# Variants of a minibinder against ferrous iron transport protein A

The target was ferrous iron transport protein A from Psychrobacter.

Target sequence: MSITIIPSQNTTTDTSTFSDNKTTSSPVCSLLDFDKRQPAIIDEIVANSRFGEIDGAISQRLKDLGFLPNTLIHIVAKGLFGKPPYAVQLSTGAQFSLRADELIKIQCRAVT

Starting binder sequence: MSRKERLVAFMRAIAAHLKSKRHKRILLELADILERMGGVTDDELDFLQIALNNLARYTRQGRADGVEREIDILMEFFGVHDN

Predicted complex (target, then binder):
Amino acid sequence: MSITIIPSQNTTTDTSTFSDNKTTSSPVCSLLDFDKRQPAIIDEIVANSRFGEIDGAISQRLKDLGFLPNTLIHIVAKGLFGKPPYAVQLSTGAQFSLRADELIKIQCRAVT
Amino acid sequence: MSRKERLVAFMRAIAAHLKSKRHKRILLELADILERMGGVTDDELDFLQIALNNLARYTRQGRADGVEREIDILMEFFGVHDN
Repeated sequence: MSITIIPSQNTTTDTSTFSDNKTTSSPVCSLLDFDKRQPAIIDEIVANSRFGEIDGAISQRLKDLGFLPNTLIHIVAKGLFGKPPYAVQLSTGAQFSLRADELIKIQCRAVT
Repeated sequence: MSRKERLVAFMRAIAAHLKSKRHKRILLELADILERMGGVTDDELDFLQIALNNLARYTRQGRADGVEREIDILMEFFGVHDN
């Protein structure tokens, strides 16, 4: 890899920078950011500081309900004006209503 | 009966089995709100159906924590606060 130090205004120099920043897979983002009926695969449950001391218990409850890595999930319905809470469905057929702060904890990638 | 009217009836049926007087009052008030709403979308009815199915299940199972959570979710959906 070649790295050339240039002023921020310069877009190119005679640098042959190989690209190692190219994304080759679906990026991970929170389930909150998915569209209705867009299939997603759960990557992991992450911490959310807004829950404070109970965050670990919230994470464990989600896992106990079946929100596990590599599980397919999609949003069935959004709330008023497209806002949380959302209704979601796991590939098991189980359906849950989740608040925004819970949806943030569920990191997903799109099905490709 | 319309789908909305069936959901209003379902809310009132669930309320009859809630152990908490506070939760019963809230759910009956939300049912009255839904009954008066115009222009309820299929998406909103889908959400309500799922939330109410879960509330009914937690009520039958005697899971007070689940009942509390689903009532709070319904209040948030309708934009209602218990002051």

All structures, and the direction of every change in binding, were computed predictions that were not checked by measurement.

## Helix 3 and the preceding loop

The first variant, with valine in place of Ile50 on binder helix 3, ranked higher than the starting design and became the parent. Isoleucine had rested against target Val76, Ala87 and Gln95. Valine kept the latter two and exchanged Val76 for Phe96, suggesting that a branched side chain one carbon smaller fitted this patch better.

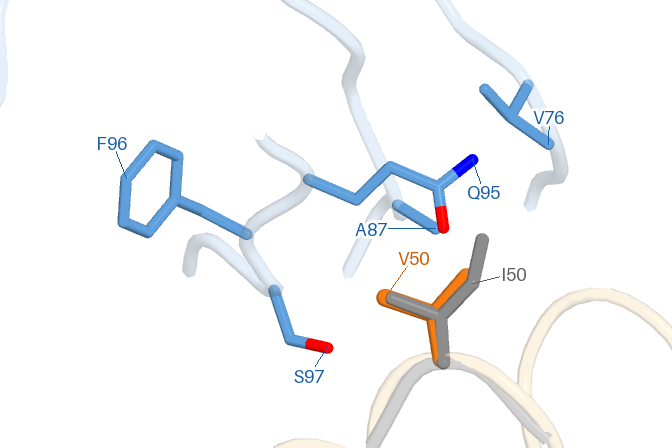
Valine (orange) in place of binder Ile50 (gray), with target Val76, Ala87, Gln95 and Phe96 in blue. Dashes in these pictures mark polar contacts in a single prediction; a bond that most other predictions lack is treated as absent in the text.

Methionine in place of Phe47, also on binder helix 3, left predicted affinity about the same, and the parent was retained. Both side chains lay against target Pro85, Tyr86 and Ala87. The flexible methionine gave up target Ser97 but reached Ala77 and Lys78, while binder Phe77 gained target Pro85. These changes may have offset one another.

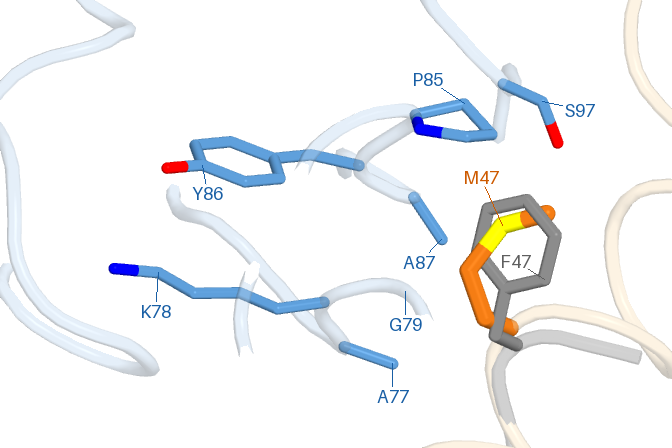
Methionine in place of binder Phe47, with target Ala77, Lys78, Pro85, Tyr86, Ala87 and Ser97.

Leucine in place of Met37, in a binder loop, was strongly disfavored by the calculation. Neither residue made a persistent contact with the target, so the contacts did not explain the loss.

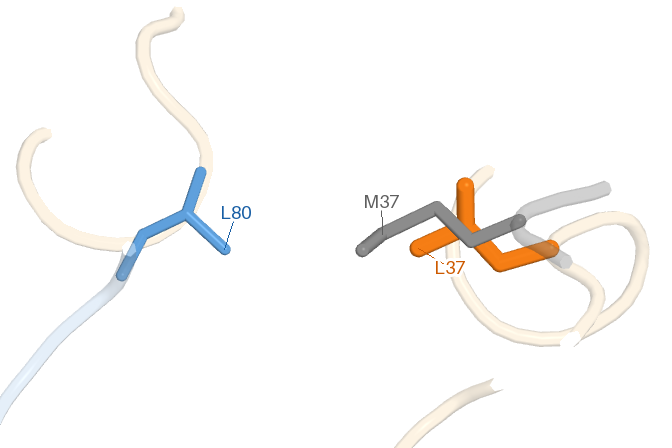
Leucine in place of binder Met37, with target Leu80.

A variant with tyrosine in place of Phe47 and asparagine in place of Ala51 ranked far lower than the parent. Tyrosine kept the same target partners as phenylalanine, and binder position 51 only grazed target Ser97 before and after. Both mutations added polar groups to helix 3 that may have been costly to shield from water, but their effects were not separated.

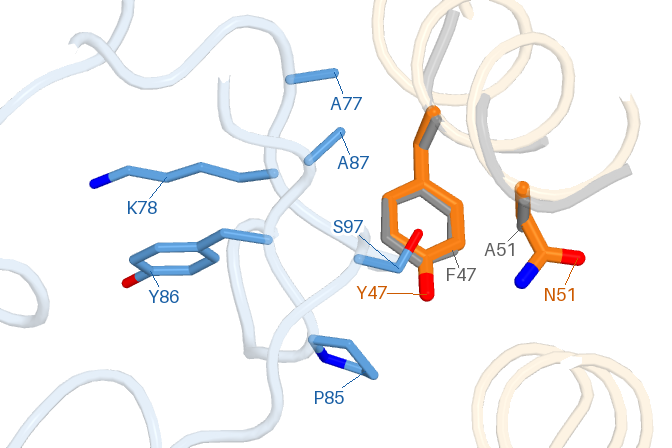
Tyrosine and asparagine in place of binder Phe47 and Ala51, with target Pro85, Tyr86, Ala87 and Ser97.

## The polar contacts of helices 3 and 4

Asparagine in place of Arg69 and glutamine in place of Ile73, both on binder helix 4, were together predicted to destabilize the complex greatly. Arginine had formed a salt bridge with target Glu102 and a hydrogen bond to the Ser97 backbone, and the shorter asparagine made neither. Glutamine lost isoleucine's contact with target Pro85 but hydrogen-bonded to Glu102 and the backbone of Ser97 and Arg99. The new polar contacts apparently did not make up for what the pair removed.

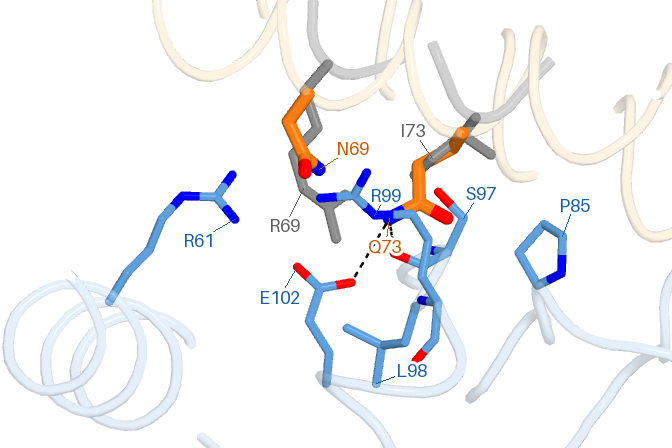
Asparagine and glutamine in place of binder Arg69 and Ile73, with target Pro85, Ser97, Arg99 and Glu102.

Predicted affinity was far lower with proline in place of Asp43 and glutamine in place of Ile73. In the parent, Asp43 on binder helix 3 formed a salt bridge with target Lys36 and a hydrogen bond to the Lys78 backbone. Proline lacks that charge, but this variant could not be placed reliably on the target, leaving its contacts unknown.

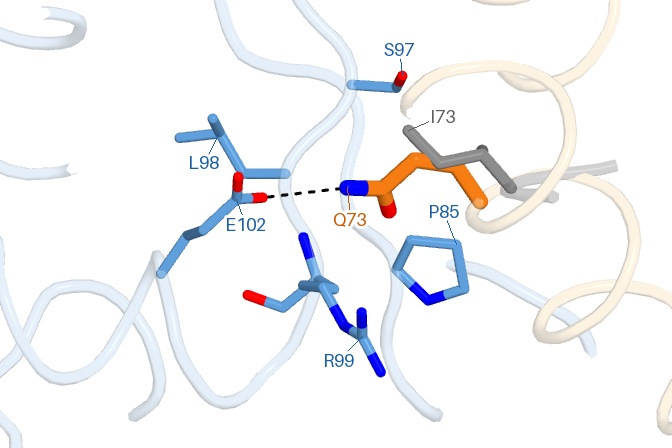
Glutamine in place of binder Ile73, with target Pro85, Ser97, Leu98, Arg99 and Glu102.

Tyrosine in place of Asp43, as a single mutation, ranked lower. The ring lay against target Lys36, Ala77 and Lys78, and the hydrogen bond to the Lys78 backbone survived. The salt bridge was lost, however, as was the contact between binder Phe47 and target Ser97. A negative charge beside target Lys36 seemed to be worth more than added surface.

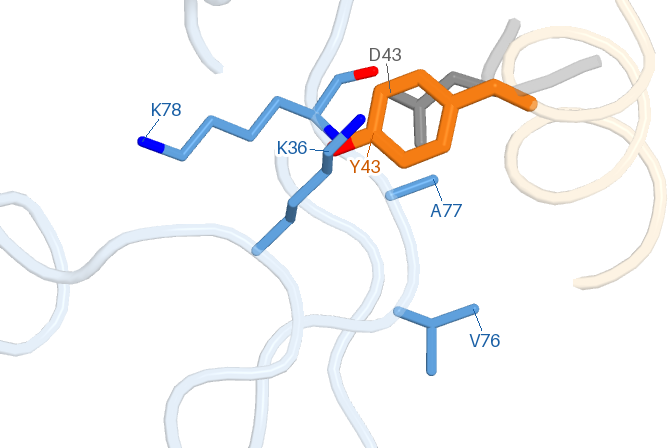
Tyrosine in place of binder Asp43, with target Lys36, Ala77 and Lys78.

Isoleucine in place of Asp43, combined with tyrosine in place of Phe77, was strongly disfavored. Isoleucine still touched target Lys36 and Ala77 but made neither of the aspartate's polar interactions. On binder helix 4, tyrosine kept target Gly79 and lost Leu80, a nonpolar partner of the phenylalanine. Either mutation could have contributed.

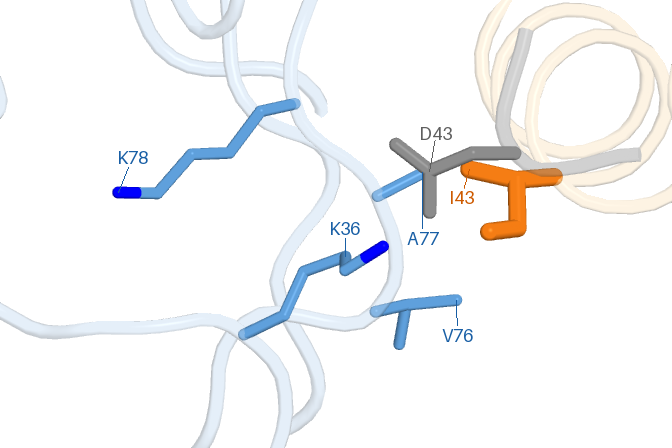
Isoleucine in place of binder Asp43, with target Lys36, Ala77 and Lys78.

With isoleucine in place of Arg69, predicted affinity was lower. The new side chain only brushed target Arg61, and the bonds to target Glu102 and the Ser97 backbone disappeared. This position probably needed a polar group able to reach the target.

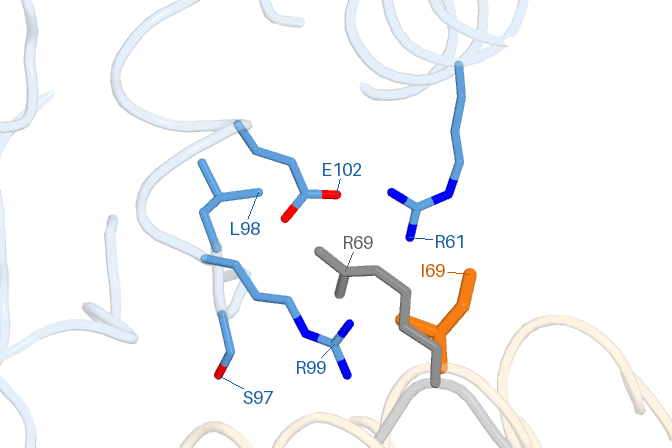
Isoleucine in place of binder Arg69, with target Arg61, Ser97 and Glu102.

The variant carrying tryptophan in place of Asp43 and glutamate in place of Asp65 ranked far lower. The indole lay against target Lys36 and Arg37, without the salt bridge, the backbone hydrogen bond or the contact with target Ala77. Position 65 on binder helix 4 had no lasting target contact in either form. The visible losses were thus at position 43, although a cost from the glutamate could not be excluded.

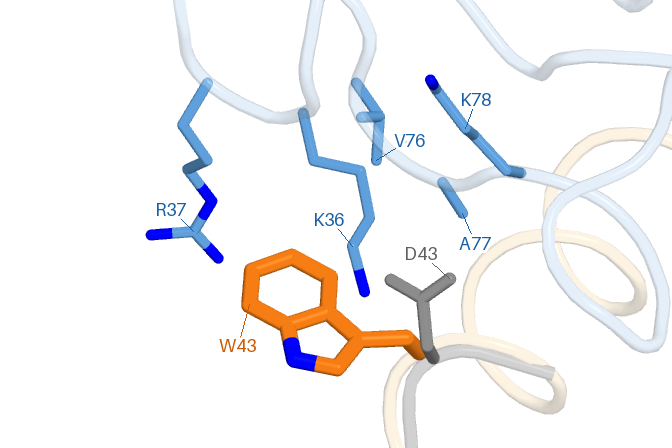
Tryptophan in place of binder Asp43, with target Lys36, Arg37, Ala77 and Lys78.

Tyrosine in place of Asn54, on binder helix 3, was predicted to destabilize the complex severely. Both residues hydrogen-bonded to the backbone of target Gln95, and tyrosine also leaned against that residue. Elsewhere, binder Glu76 lost contact with target Pro85. The bulky ring may have shifted how the binder sat, but these modest changes did not readily explain so large an effect.

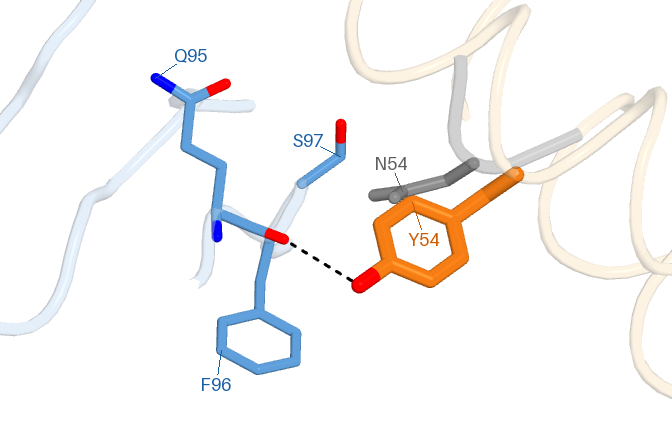
Tyrosine in place of binder Asn54, with target Gln95, Phe96 and Ser97.

Phenylalanine in place of Asp43, with tryptophan in place of Asp65, lowered predicted affinity. Phenylalanine covered target Lys36, Ala77 and Lys78, and tryptophan made a new contact with target Arg61. The added aromatic packing apparently failed to replace the polar bonds of binder Asp43, though neither mutation was tested alone.

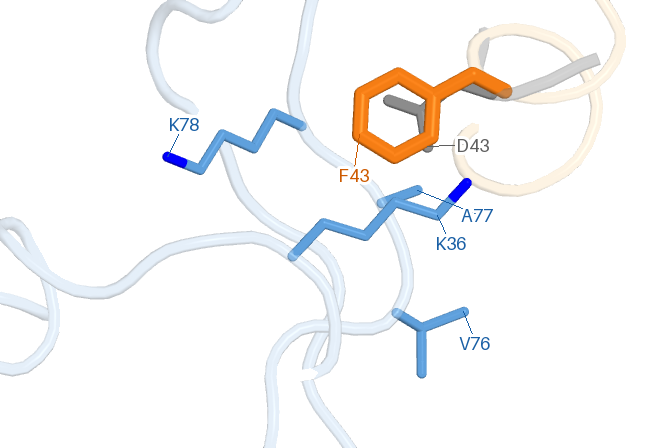
Phenylalanine in place of binder Asp43, with target Lys36, Ala77 and Lys78.

## The margins of the interface

Valine in place of Phe78, on binder helix 4, was disfavored by the calculation. Phenylalanine had no persistent target contact, and valine only grazed target Leu80. The interface offered little explanation, but removing a large ring may have loosened the binder's own packing.

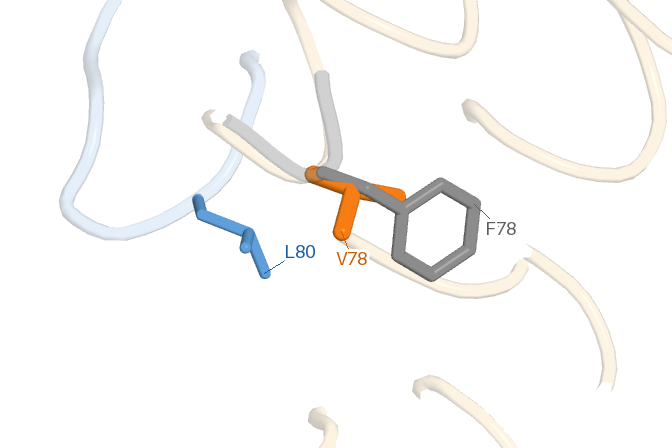
Valine in place of binder Phe78, with target Leu80.

A variant with alanine in place of both Thr59 and Asp65 ranked about level with the parent and was not carried forward. These sites, on binder helices 3 and 4, did not steadily engage the target before or after mutation, consistent with their tolerance of small side chains.

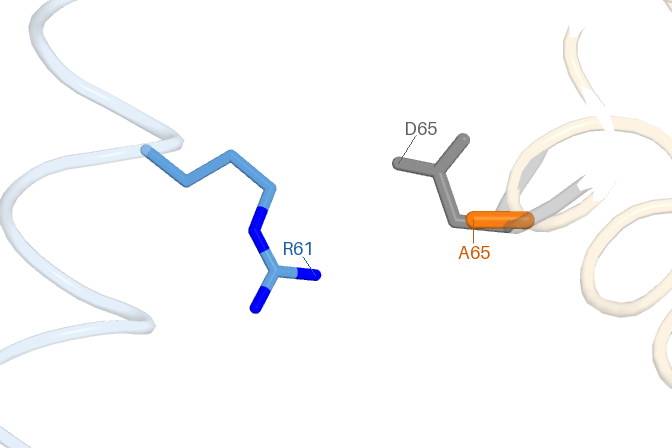
Alanine in place of binder Asp65, with target Arg61.

## The binding faces of helices 3 and 4

Histidine in place of Arg69 raised predicted affinity, and this variant, which retained Val50, became the parent. Histidine gave up the salt bridge and the bond to the target Ser97 backbone, instead resting against target Glu102 and hydrogen-bonding to it. Binder Ile73 gained target Leu98, and binder Phe77 gained target Pro85. The compact ring may have let helix 4 settle more closely while keeping a polar link that isoleucine had lacked.

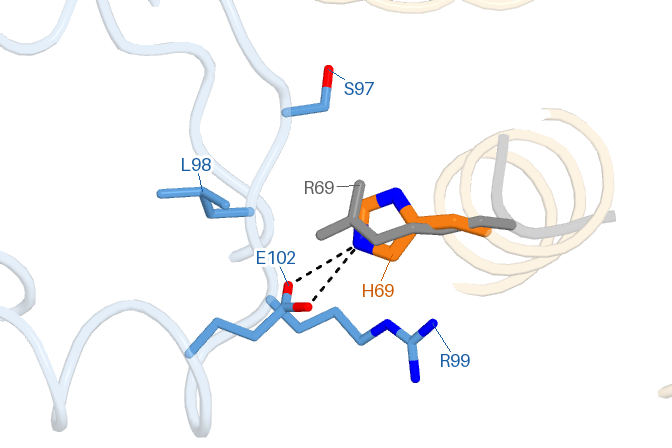
Histidine in place of binder Arg69, with target Ser97, Leu98, Arg99 and Glu102.

Leucine in place of Asp43 ranked lower than the new parent. Leucine resembles aspartate in shape and preserved the packing against target Lys36 and Ala77, but the salt bridge and backbone hydrogen bond were absent. This supported the inference that shape alone was insufficient here.

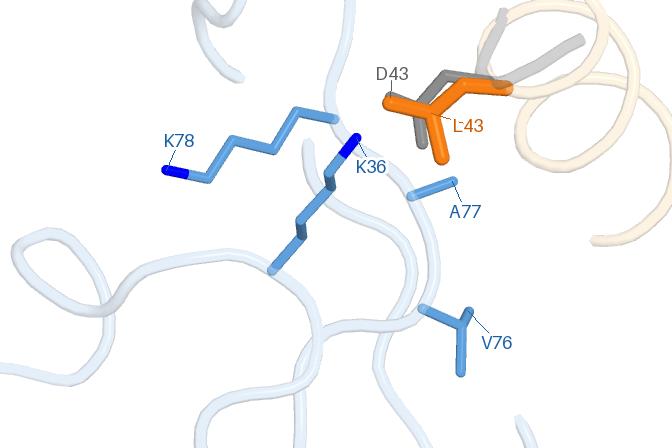
Leucine in place of binder Asp43, with target Lys36, Ala77 and Lys78.

Tyrosine in place of His69, together with valine in place of Ile73, was predicted to destabilize the complex. Tyrosine kept the hydrogen bond to target Glu102 and added one to the Ser97 backbone, while binder Glu70 and Glu76 gained polar contacts. Valine held target Pro85 and Arg99 but no longer reached Ser97 or Leu98. Lost packing may have outweighed the new bonds, although the larger ring could also have carried a cost.

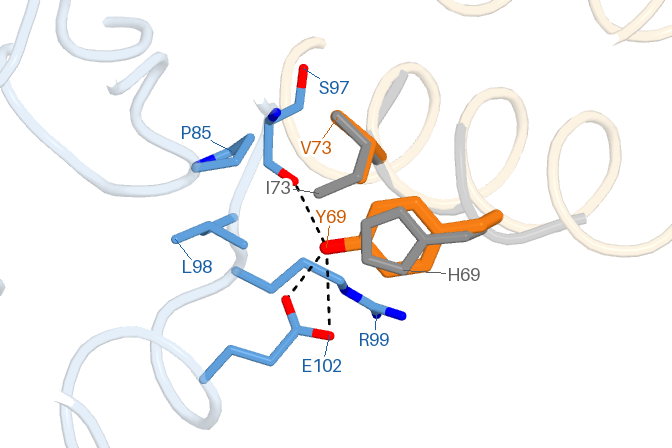
Tyrosine and valine in place of binder His69 and Ile73, with target Pro85, Ser97, Leu98, Arg99 and Glu102.

Methionine in place of Phe47, together with lysine in place of Arg57, was favored by the calculation, and both mutations entered the parent. Methionine kept all the phenylalanine's target partners, this time including Ser97, and added Lys78. Binder Met37 now touched target Leu80, the backbone of binder Ala51 hydrogen-bonded to target Ser97, and binder Glu76 bonded to the target Ala100 backbone. Position 57 on helix 3 had no lasting target contact as either residue. Because methionine alone had been neutral in the earlier parent, the gain could have reflected Lys57, the presence of His69 alongside Met47, or the whole combination.

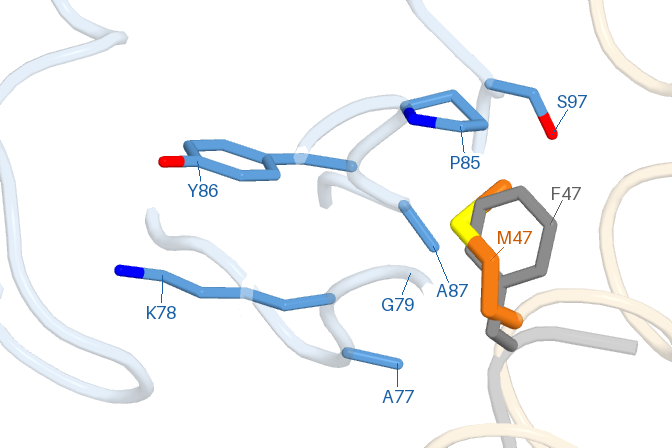
Methionine in place of binder Phe47, with target Lys78, Pro85, Tyr86, Ala87 and Ser97.

With glutamate in place of Asp46 and phenylalanine in place of His69, predicted affinity was far lower. The longer glutamate, on helix 3, made fuller contact with target Ala77. Phenylalanine lay against target Arg61 and Glu102 as histidine had, but could not supply the hydrogen bond. Binder Met47 exchanged target Ala87 and Ser97 for Ala77, and binder Asp72 lost its salt bridge with target Arg99. The disturbance spanned both helices and could not be assigned to one mutation.

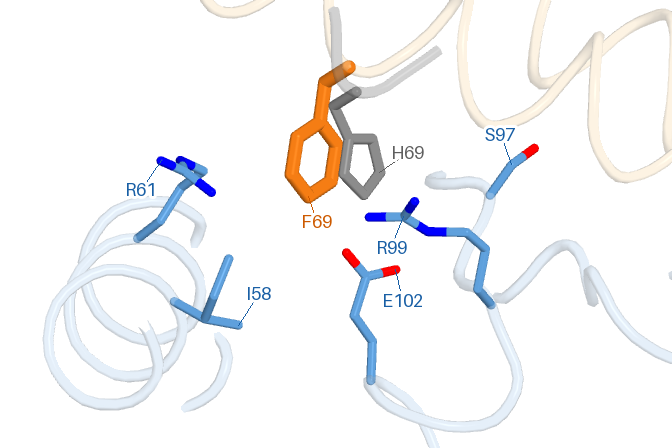
Phenylalanine in place of binder His69, with target Arg61, Ser97, Arg99 and Glu102.

## The whole interface

The highest-ranked design carried methionine in place of Phe47, valine in place of Ile50, lysine in place of Arg57 and histidine in place of Arg69. It ranked far higher than the starting design, and its interface was predicted with confidence.

Final binder sequence: MSRKERLVAFMRAIAAHLKSKRHKRILLELADILERMGGVTDDELDMLQVALNNLAKYTRQGRADGVEHEIDILMEFFGVHDN

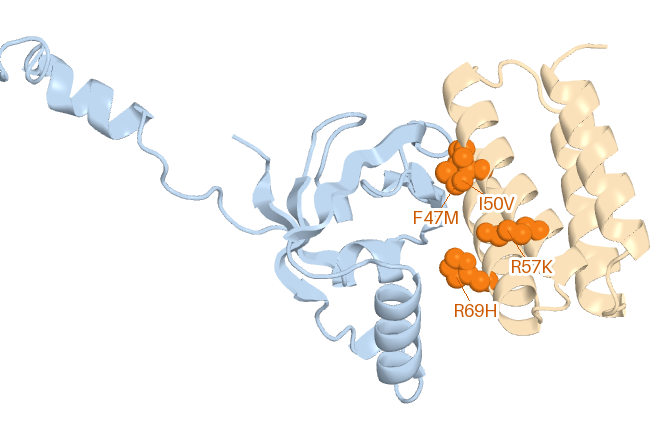
The final complex, with the target in pale blue, the binder in pale orange and the side chains that differ from the start as orange spheres.

The predictions favored a nonpolar center on helices 3 and 4. Methionine or phenylalanine at binder position 47 covered target Pro85, Tyr86 and Ala87, and valine at 50 fitted against target Ala87, Gln95 and Phe96. Isoleucine at 73 spanned target Pro85 and Ser97 through Arg99, while binder Phe77 and Met37 met the target loop at Leu80.

Around that center, the predictions favored specific polar partners: aspartate at binder position 43 for target Lys36 and the Lys78 backbone, asparagine at 54 for the target Gln95 backbone, and histidine at 69 for target Glu102. Binder Asp72 paired with target Arg99, although it was never varied.

The calculation disfavored aromatic or aliphatic replacements for binder Asp43, tyrosine at 54 and isoleucine at 69. Variants that shortened Ile73 or added polarity at 47, 73 or 77 also ranked lower, though each carried a second mutation. Leucine at 37 and valine at 78 were disfavored as well, so a lack of target contacts did not make a residue safe to replace.